Target, a type II toxin-antitoxin system RelE/ParE family toxin from Planctomycetia (possibly one domain of it): MAHTVIVFPQARADVRRNAEWLRRHFSARSADRWNDGIIAAIQTLANSPERCPQADEADDLGIDLRVLLSGRRPQVFRILFTFDAITVNVHRVRHAAQDRLTEDDI
Starting binder, a minibinder of 81 residues: SLAEEIFERLEKSPEGSEVIKKIKEAGTKEEFEEQEDKLLSLAEEQLPSSLSEEEKYIVLGKNIFAAEDMWEEGQAERAKQ

Co-folded model of the target and the binder:
Amino acid sequence: MAHTVIVFPQARADVRRNAEWLRRHFSARSADRWNDGIIAAIQTLANSPERCPQADEADDLGIDLRVLLSGRRPQVFRILFTFDAITVNVHRVRHAAQDRLTEDDI
Amino acid sequence: SLAEEIFERLEKSPEGSEVIKKIKEAGTKEEFEEQEDKLLSLAEEQLPSSLSEEEKYIVLGKNIFAAEDMWEEGQAERAKQ
Repeated sequence: MAHTVIVFPQARADVRRNAEWLRRHFSARSADRWNDGIIAAIQTLANSPERCPQADEADDLGIDLRVLLSGRRPQVFRILFTFDAITVNVHRVRHAAQDRLTEDDI
Repeated sequence: SLAEEIFERLEKSPEGSEVIKKIKEAGTKEEFEEQEDKLLSLAEEQLPSSLSEEEKYIVLGKNIFAAEDMWEEGQAERAKQ
């Protein structure tokens, strides 16, 4: 069964902020291409989200936080999510070089 | 810009010009990605050591997006015949 994928407001803001940054520093074309790629990657989580490994932060946060890597160097992003039997909750979309998540980020 | 200067140097170099040619001519995503990785490595070698991580990100990103544009343009031209 496919999971319902829910993108939390913080994750939506992460995506919009990076797309705006790309539009400012590169081009609208680059930003749109990146945005389409992130959305497509997030949609793959509807199927078999358990395939993704736990994020490094999972033990410290005490939750089963998973990570899907999207993109290619230097534009690699961490899609950070949790899931249950029927739902995937996308918490954040962070550049791979950013610091570890804390409880305030979830 | 520094990204433009690096790209121009690569276009003029034997190794860089060959990679750029192969990007324009790539027939599959796998072929394109192989050459994109080579282009990225060549561009990294041209970076001044004084750059911050953010500056490196911007410069390298501009070269990679240019490569994607070249590949898309080449595909579009071949499709038109």

The site considered here lies on one face of the toxin. Helices supply Trp21, Leu22, Phe26, Arg29, Ser30 and Arg33, a strand supplies His95, and a loop supplies Arg72, Arg73, Pro74 and Gln75. It therefore combines a greasy, partly aromatic patch with four arginines. Every structure described below is a computed model, and whether a replacement helps, hurts or leaves binding unchanged is likewise a computational judgment, not a laboratory measurement. The starting binder has no predicted pose reliable enough to assign contacts. Each round is compared with the incumbent, the best design so far.

The first round combines Asp37Asn on the binder's helix 3 with Tyr57His and Glu73His on its helix 4. The triple replacement underperforms in silico, and the incumbent stays. Neither version has a trustworthy pose, so contacts cannot explain the result. Two negative charges disappear, which may suit an arginine-rich site poorly.

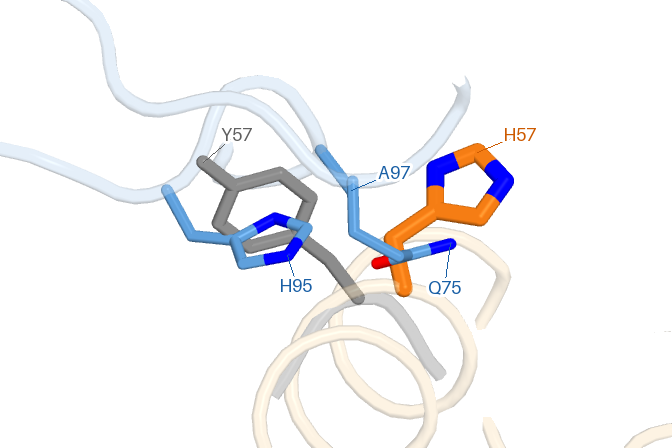
Tyr57His on the binder, with the old side chain in gray, the new one in orange and the target's Gln75, His95 and Ala97 in blue; the old binder is laid onto the new pose. Only one of the repeated predictions is pictured each time, with dashes for its possible hydrogen bonds; the discussion ignores those that don't recur across predictions.

The second round makes Glu54Asp/Glu68Asp, both on helix 4. The pair is predicted to bind worse than the incumbent, which is kept. Both replacements preserve the negative charge but shorten the side chain by one carbon. Reduced reach is a possible reason, though without a dependable pose it cannot be checked.

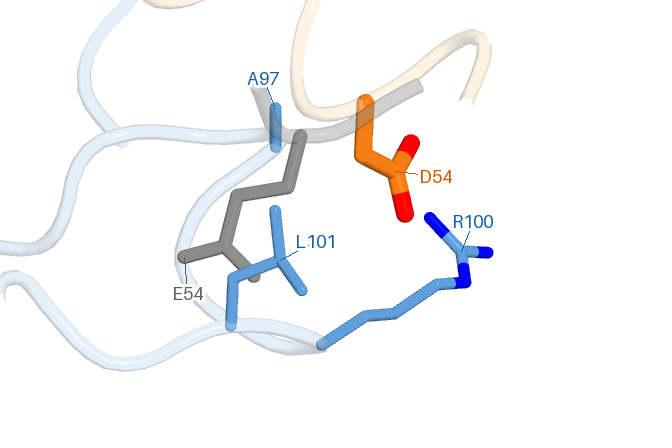
Glu54Asp on the binder, with the target's Ala97, Arg100 and Leu101; the old binder is laid onto the new pose.

Next comes Glu36Lys/Ile64Leu, on helices 3 and 4. This design comes out behind in the prediction, so neither replacement is carried forward. Ile64Leu exchanges one greasy side chain for another of the same size, whereas Glu36Lys reverses a charge. Repulsion between the new lysine and the target's arginines is plausible, but again no reliable contacts are available to confirm it.

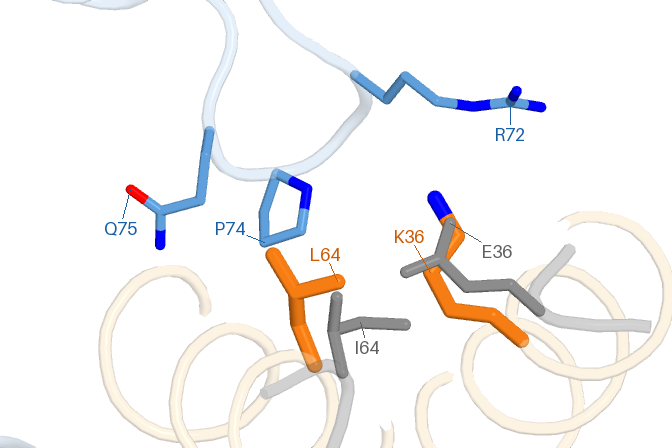
Glu36Lys and Ile64Leu on the binder, with the target's Arg72, Pro74 and Gln75.

The fourth round tests Glu36Ser on helix 3 together with Tyr57Phe and Asp69Ala on helix 4. By the model, the result is less likely to bind, and the incumbent remains. Two acids are lost, and Tyr57 gives up its hydroxyl while remaining aromatic. The loss of negative charge may matter, but the pose is still too uncertain to show which position is responsible.

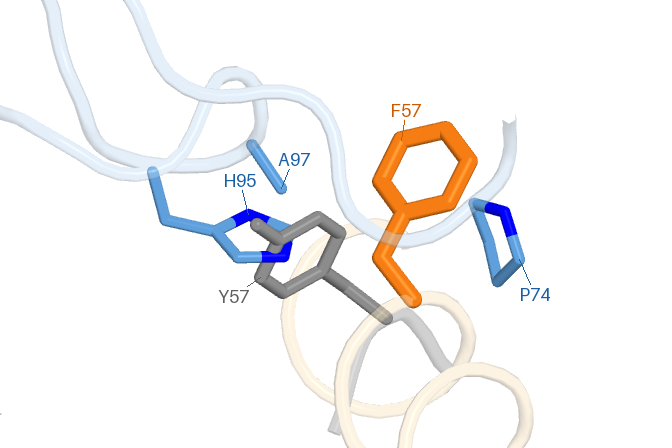
Tyr57Phe on the binder, with the target's Pro74, His95 and Ala97; the old binder is laid onto the new pose.

In the fifth round the replacements are Glu44Lys on helix 3 and Ile58Val/Leu60Glu on helix 4. Together they are predicted to weaken binding, and the incumbent stands. One acid becomes a base, one greasy side chain is trimmed, and another becomes charged. The new lysine could be repelled by the target's arginines, although no trustworthy contacts support or exclude this.

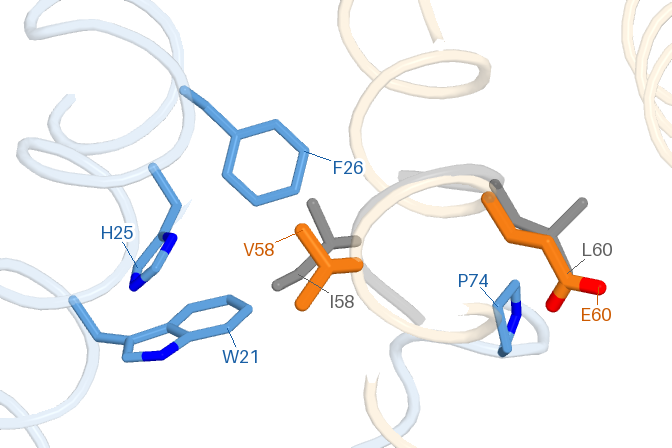
Ile58Val and Leu60Glu on the binder, with the target's Trp21, His25, Phe26 and Pro74.

The sixth round makes Gly61Ile/Ile64Arg, both on helix 4. It outperforms the incumbent in silico by a large margin, and both replacements are carried forward. A pose can now be read. Ile61, where glycine had no side chain to offer, rests against the target's Trp21, Phe26 and Gln75. Arg64 lies along the target's Arg72 despite the matching charge, and its side chain hydrogen-bonds to the backbone of the target's Arg73. Added greasy surface at 61 probably suits the aromatic patch, but the two replacements arrive together and their shares cannot be separated.

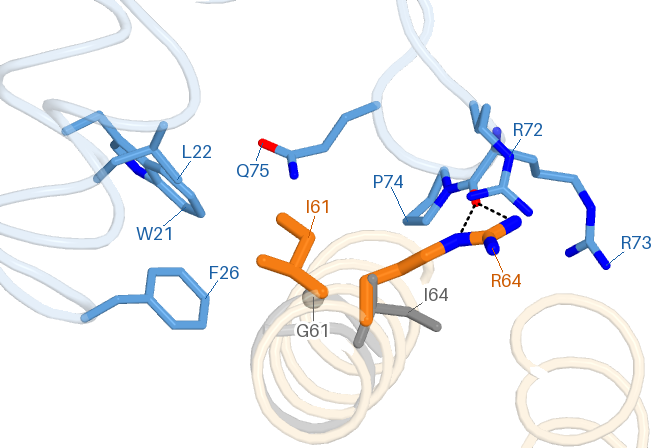
Gly61Ile and Ile64Arg on the binder, with the target's Trp21, Leu22, Phe26, Arg72, Arg73, Pro74 and Gln75.

Against this new incumbent, the seventh round tries Glu44Leu/Tyr57Phe/Ile58Val. The combination is predicted to bind worse and is dropped. Glu44 had a salt bridge with the target's Arg73, which Leu44 only grazes. Tyr57 had packed against Trp21, Pro74, Gln75 and His95 and hydrogen-bonded to His95; Phe57 keeps only the packing on Pro74 and His95. Val58 retains Phe26 but loses Trp21. Arg64 also comes near the like-charged Arg73. The loss of polar partners is a likely contributor, since neither leucine nor phenylalanine can replace them.

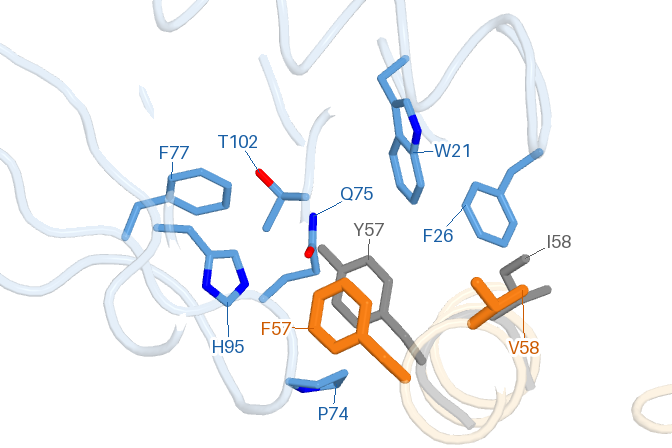
Tyr57Phe and Ile58Val on the binder, with the target's Trp21, Phe26, Pro74, Gln75, Phe77, His95 and Thr102.

The eighth round replaces Ser41 on helix 3 and two neighbors on helix 4: Ser41Asp/Lys62His/Asn63Phe. This design comes out ahead in the prediction and becomes the incumbent with all three changes. Ser41 had no lasting contact, while Asp41 forms a salt bridge with the target's Arg73. Lys62 had lain against Phe26, which His62 hardly meets, and residue 63 has no stable contact in either form. Ile61 also gains packing on Pro74, while Arg64 moves near the like charge of Arg73. The new acid opposite an arginine is the most evident gain, though the round does not isolate it.

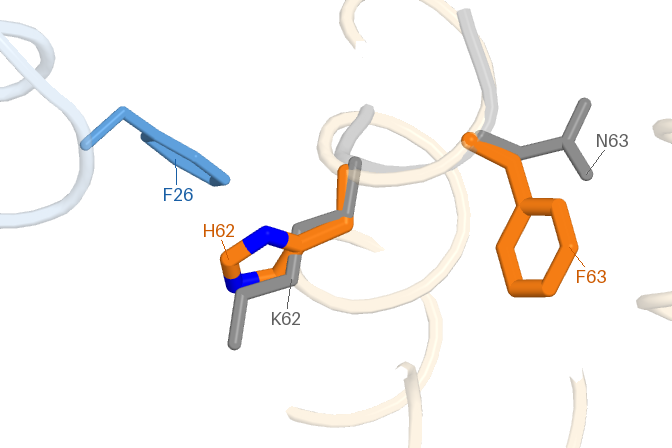
Lys62His and Asn63Phe on the binder, with the target's Phe26.

Leu60Asn/Asp69Glu/Glu72Tyr, all on helix 4, make up the ninth round. The model rates this design less likely to bind, so the incumbent is unchanged. Asn60 still touches Pro74, and Glu69 keeps Asp69's salt bridges with the target's Arg29 and Arg33. Glu72 had paired with the same two arginines, but Tyr72 merely skims Arg29. Tyr57 also loses its packing on Gln75, and Glu68 its packing on Arg33. An uncharged tyrosine cannot form the salt bridges of a glutamate, which probably contributes.

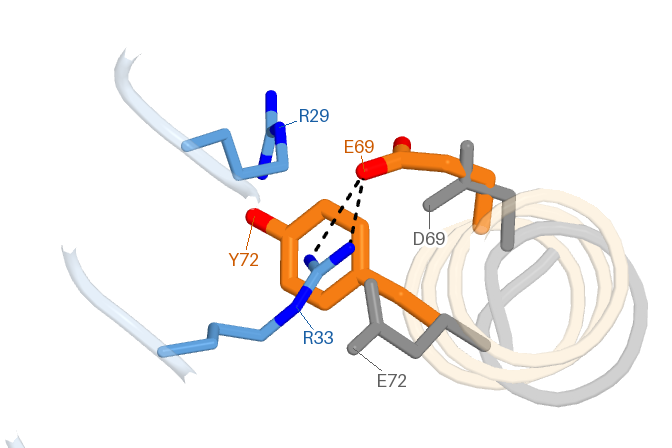
Asp69Glu and Glu72Tyr on the binder, with the target's Arg29 and Arg33.

The tenth round joins Glu44Gln on helix 3 to Ile61Leu and Phe65Leu on helix 4. Predicted binding is essentially level with the incumbent, which is retained. Gln44 exchanges the salt bridge with the target's Arg73 for a hydrogen bond. Leu61 keeps Trp21, Phe26 and Gln75 but loses Pro74, and Leu65 keeps Phe26 and Ser30 but loses Leu22. Tyr57 lets go of Trp21, while Asp37 gains a backbone hydrogen bond to Arg73 and Arg64 packs against that same arginine. The replacements largely preserve polar or greasy character, which may explain the tie.

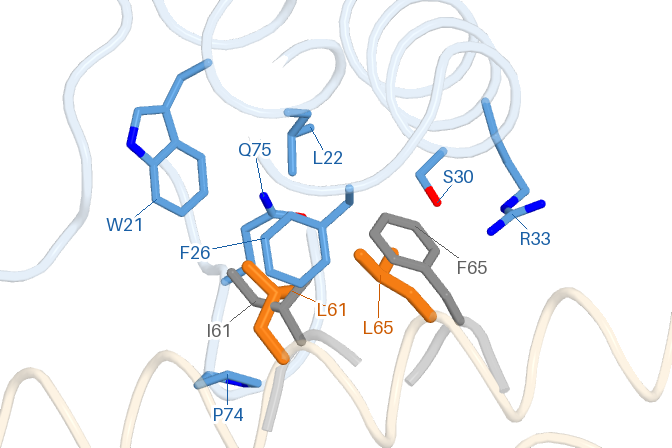
Ile61Leu and Phe65Leu on the binder, with the target's Trp21, Leu22, Phe26, Ser30, Arg33, Pro74 and Gln75.

Three acids become their neutral amides in the eleventh round: Glu36Gln/Asp37Asn on helix 3 and Glu68Gln on helix 4. The design underperforms the incumbent in silico and is set aside. Glu36 and Asp37 had each formed a salt bridge with the target's Arg72; Gln36 keeps a hydrogen bond to it, while Asn37 has only a backbone hydrogen bond to Arg73. Glu68 had both packed against Arg33 and paired with its charge, but Gln68 makes only marginal contact. Arg64 gains packing on Pro74, loses its hydrogen bond to Arg73's backbone and moves away from that residue's charge. Giving up three negative charges beside arginines is a reasonable explanation for the result.

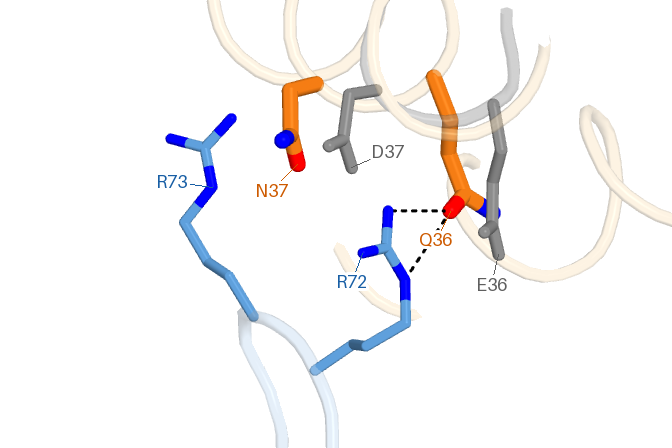
Glu36Gln and Asp37Asn on the binder, with the target's Arg72 and Arg73.

The twelfth round introduces two tryptophans and trims an isoleucine: Glu33Trp/Ile61Val/Arg64Trp. It falls far behind the incumbent in the prediction, and none of it is kept. Trp33 preserves Glu33's backbone hydrogen bond and packing at the target's Arg72. Val61 loses Trp21 but keeps Phe26, Pro74 and Gln75. Trp64 packs on Pro74 and Gln75, leaving behind Arg64's contacts with Arg72 and its hydrogen bond to Arg73's backbone. Asp37 gains a backbone hydrogen bond to Arg73, while Tyr57 loses Gln75. The missing hydrogen bond may contribute, but these modest changes do not fully explain so large a drop.

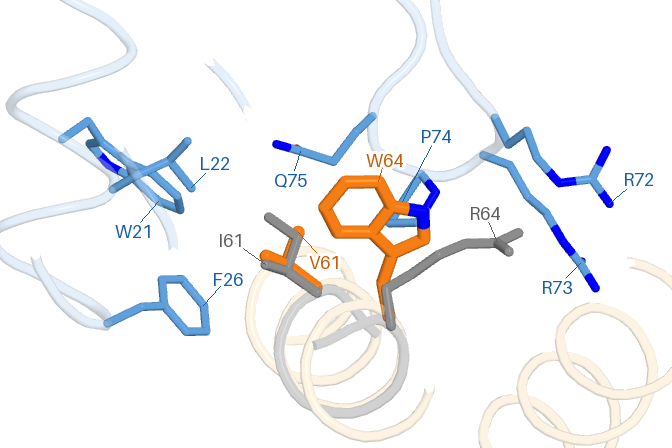
Ile61Val and Arg64Trp on the binder, with the target's Trp21, Leu22, Phe26, Arg72, Arg73, Pro74 and Gln75.

Tyr57Leu/His62Arg/Glu72Asp, again all on helix 4, form the thirteenth round. Binding is predicted to be much weaker, and the incumbent holds. Leu57 keeps Trp21 and Pro74 but loses Gln75 and both the packing and the hydrogen bond at His95. Arg62 lies more firmly against Phe26 than His62 did. Asp72 pairs with the target's Arg29 but no longer with Arg33, and Glu68 loses its packing there. New contacts appear elsewhere: Asp37's backbone with Arg73, Glu54 with Trp21 by a hydrogen bond, and Ile58 with His25. They evidently do not compensate in the model; leucine's lack of a hydroxyl is one plausible cost.

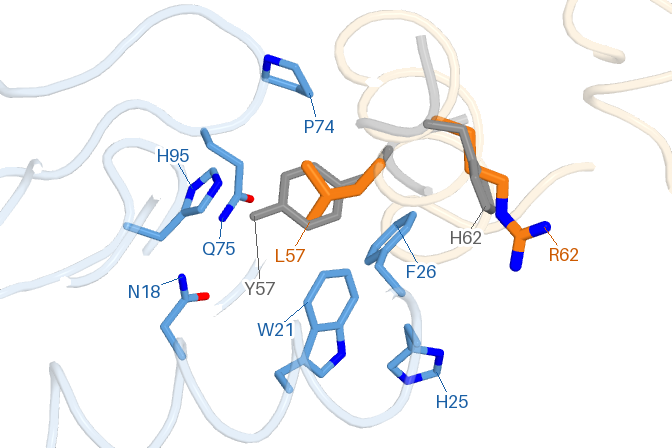
Tyr57Leu and His62Arg on the binder, with the target's Asn18, Trp21, His25, Phe26, Pro74, Gln75 and His95.

The fourteenth round is Glu33Asp/Glu36Arg/Glu68Asp. It is predicted to bind far worse than the incumbent and is rejected. Asp33 forms a salt bridge with the target's Arg72, replacing Glu33's packing and backbone hydrogen bond. Arg36 places a positive charge near that arginine where Glu36 had paired with it. Asp68 keeps the salt bridge with Arg33 but not the packing. Around Arg72, Asp37's salt bridge and Arg64's packing vanish, and the binder's Lys29 draws near; Arg64 also leaves the neighborhood of Arg73. Charge repulsion at Arg72 likely contributes, though three replacements changed at once.

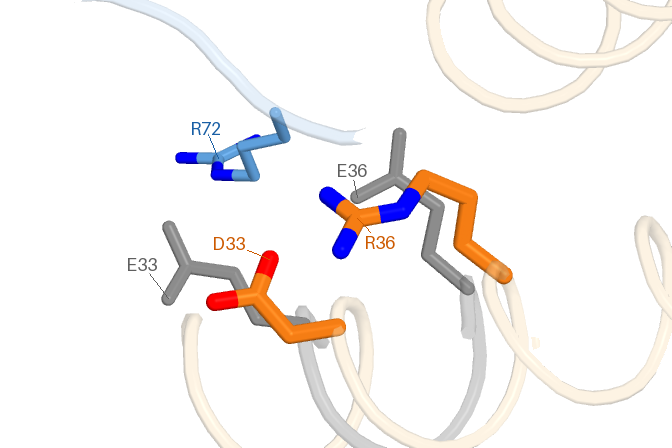
Glu33Asp and Glu36Arg on the binder, with the target's Arg72.

The fifteenth round, Ile58Tyr/Phe65Val, reshapes greasy contacts on helix 4. The prediction finds practically no difference from the incumbent, which stays in place. Tyr58 keeps Trp21 and Phe26 and adds His25, while Val65 keeps Phe26 and Ser30 but loses Leu22. Asp37 gains a backbone hydrogen bond to Arg73, Asp69 packs on Arg29, and Glu72 packs on Arg33. The larger side chain at 58 may offset the smaller one at 65, but the pair does not test them separately.

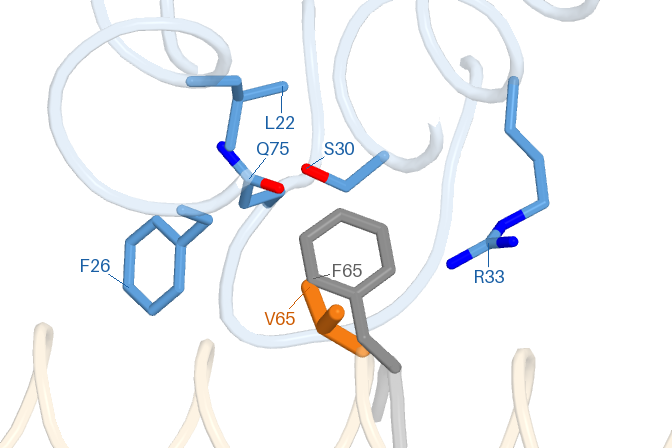
Phe65Val on the binder, with the target's Leu22, Phe26, Ser30, Arg33 and Gln75.

Glu33Leu/Asp41Ser/Glu68Ala is the sixteenth round, and it returns position 41 to its original serine. The design falls well short of the incumbent by the model and is not adopted. Leu33 still packs on the target's Arg72 but loses the backbone hydrogen bond. Ser41 has a hydrogen bond to Arg73 in place of Asp41's salt bridge, and Ala68 has no stable contact where Glu68 had engaged Arg33. Asp37 shifts its salt bridge from Arg72 to Arg73 and adds a backbone hydrogen bond there; Arg64 gains a hydrogen bond to Arg72's backbone and moves away from Arg73's charge, while Ile61 loses Pro74. Removing three acids from an arginine-rich interface probably accounts for part of the deficit.

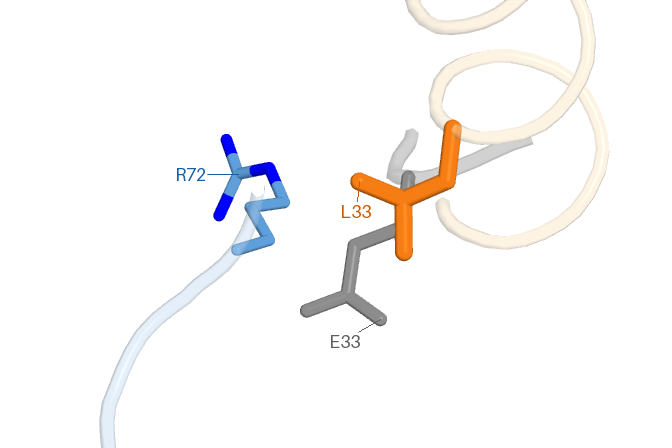
Glu33Leu on the binder, with the target's Arg72.

The seventeenth round makes Phe32Ala/Glu34Ala on helix 3 and Val59Gln on helix 4. This design is predicted to bind better than the incumbent and replaces it, with all three changes retained. None of these positions has a stable target contact before or after. Elsewhere, Asp69 gains packing on the target's Arg29 and Glu72 on Arg33, but Glu33 loses its backbone hydrogen bond to Arg72, Glu36 its salt bridge with Arg72, and Tyr57 its packing on Gln75. With gains and losses both present, the contacts do not explain the improvement.

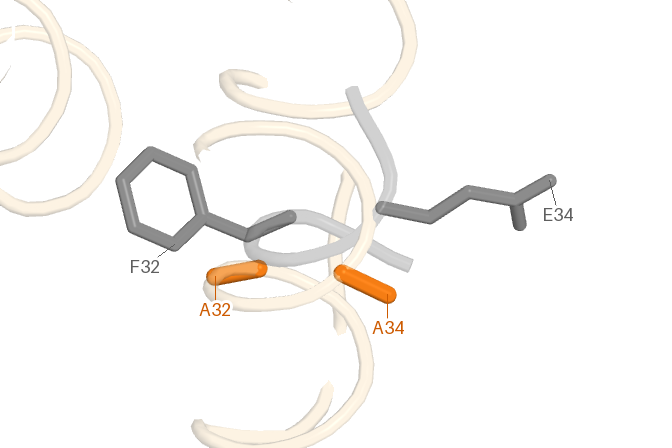
Phe32Ala and Glu34Ala on the binder; no target residue lies close enough to be drawn.

The best design overall is therefore the seventeenth-round binder, which carries Phe32Ala, Glu34Ala, Ser41Asp, Val59Gln, Gly61Ile, Lys62His, Asn63Phe and Ile64Arg: SLAEEIFERLEKSPEGSEVIKKIKEAGTKEEAEAQEDKLLDLAEEQLPSSLSEEEKYIQLIHFRFAAEDMWEEGQAERAKQ

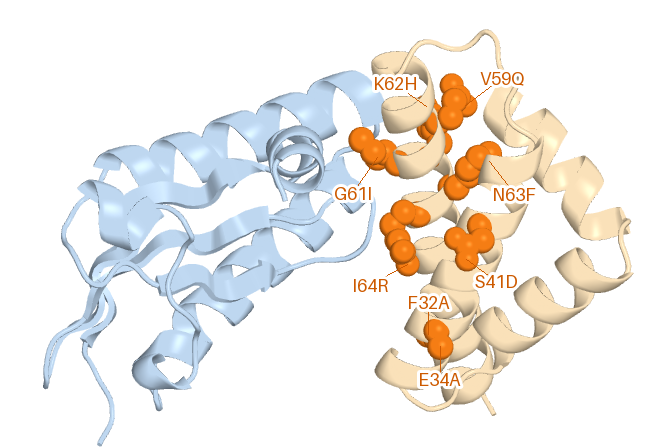
The whole final complex, with the target in pale blue, the binder in pale orange and the side chains that differ from the start shown as orange spheres.

It is predicted to bind far better than the starting design, and its modelled interface is confident. What the predictions favor is a two-part surface. On helix 3, acids at 33, 37, 41 and 44 face the target's Arg72 and Arg73; on helix 4, acids at 68, 69 and 72 face Arg29 and Arg33. Positive charge at 36 or 44 appears only in designs predicted to be worse, and is best avoided. Neutral replacements of the acids usually accompany losses too, but Gln44 occurs in a tie, so that position seems more forgiving. Charge alone may not suffice: shortening Glu33, Glu68 or Glu72 to aspartate, or lengthening Asp69 to glutamate, also occurs only in weaker designs, always alongside other changes.

Between these acids, the predictions favor greasy side chains at 58, 61 and 65 against Trp21, Leu22 and Phe26. Leucine at 61, tyrosine at 58 and leucine or valine at 65 appear in ties, whereas valine at 58 or 61 appears only in weaker designs. Leucine at 60 packs on Pro74, and neither polar alternative comes out ahead. Tyrosine is favored at 57, where it combines packing with hydrogen bonding near His95; histidine, phenylalanine and leucine all accompany losses. Arginine at 64 is also favored despite its nearness to Arg72, perhaps because its side chain reaches the backbone of Arg73. Because every round combines replacements, these remain preferences by position, not isolated effects, and the benefit seen with the changes at 32, 34 and 59 is still unexplained.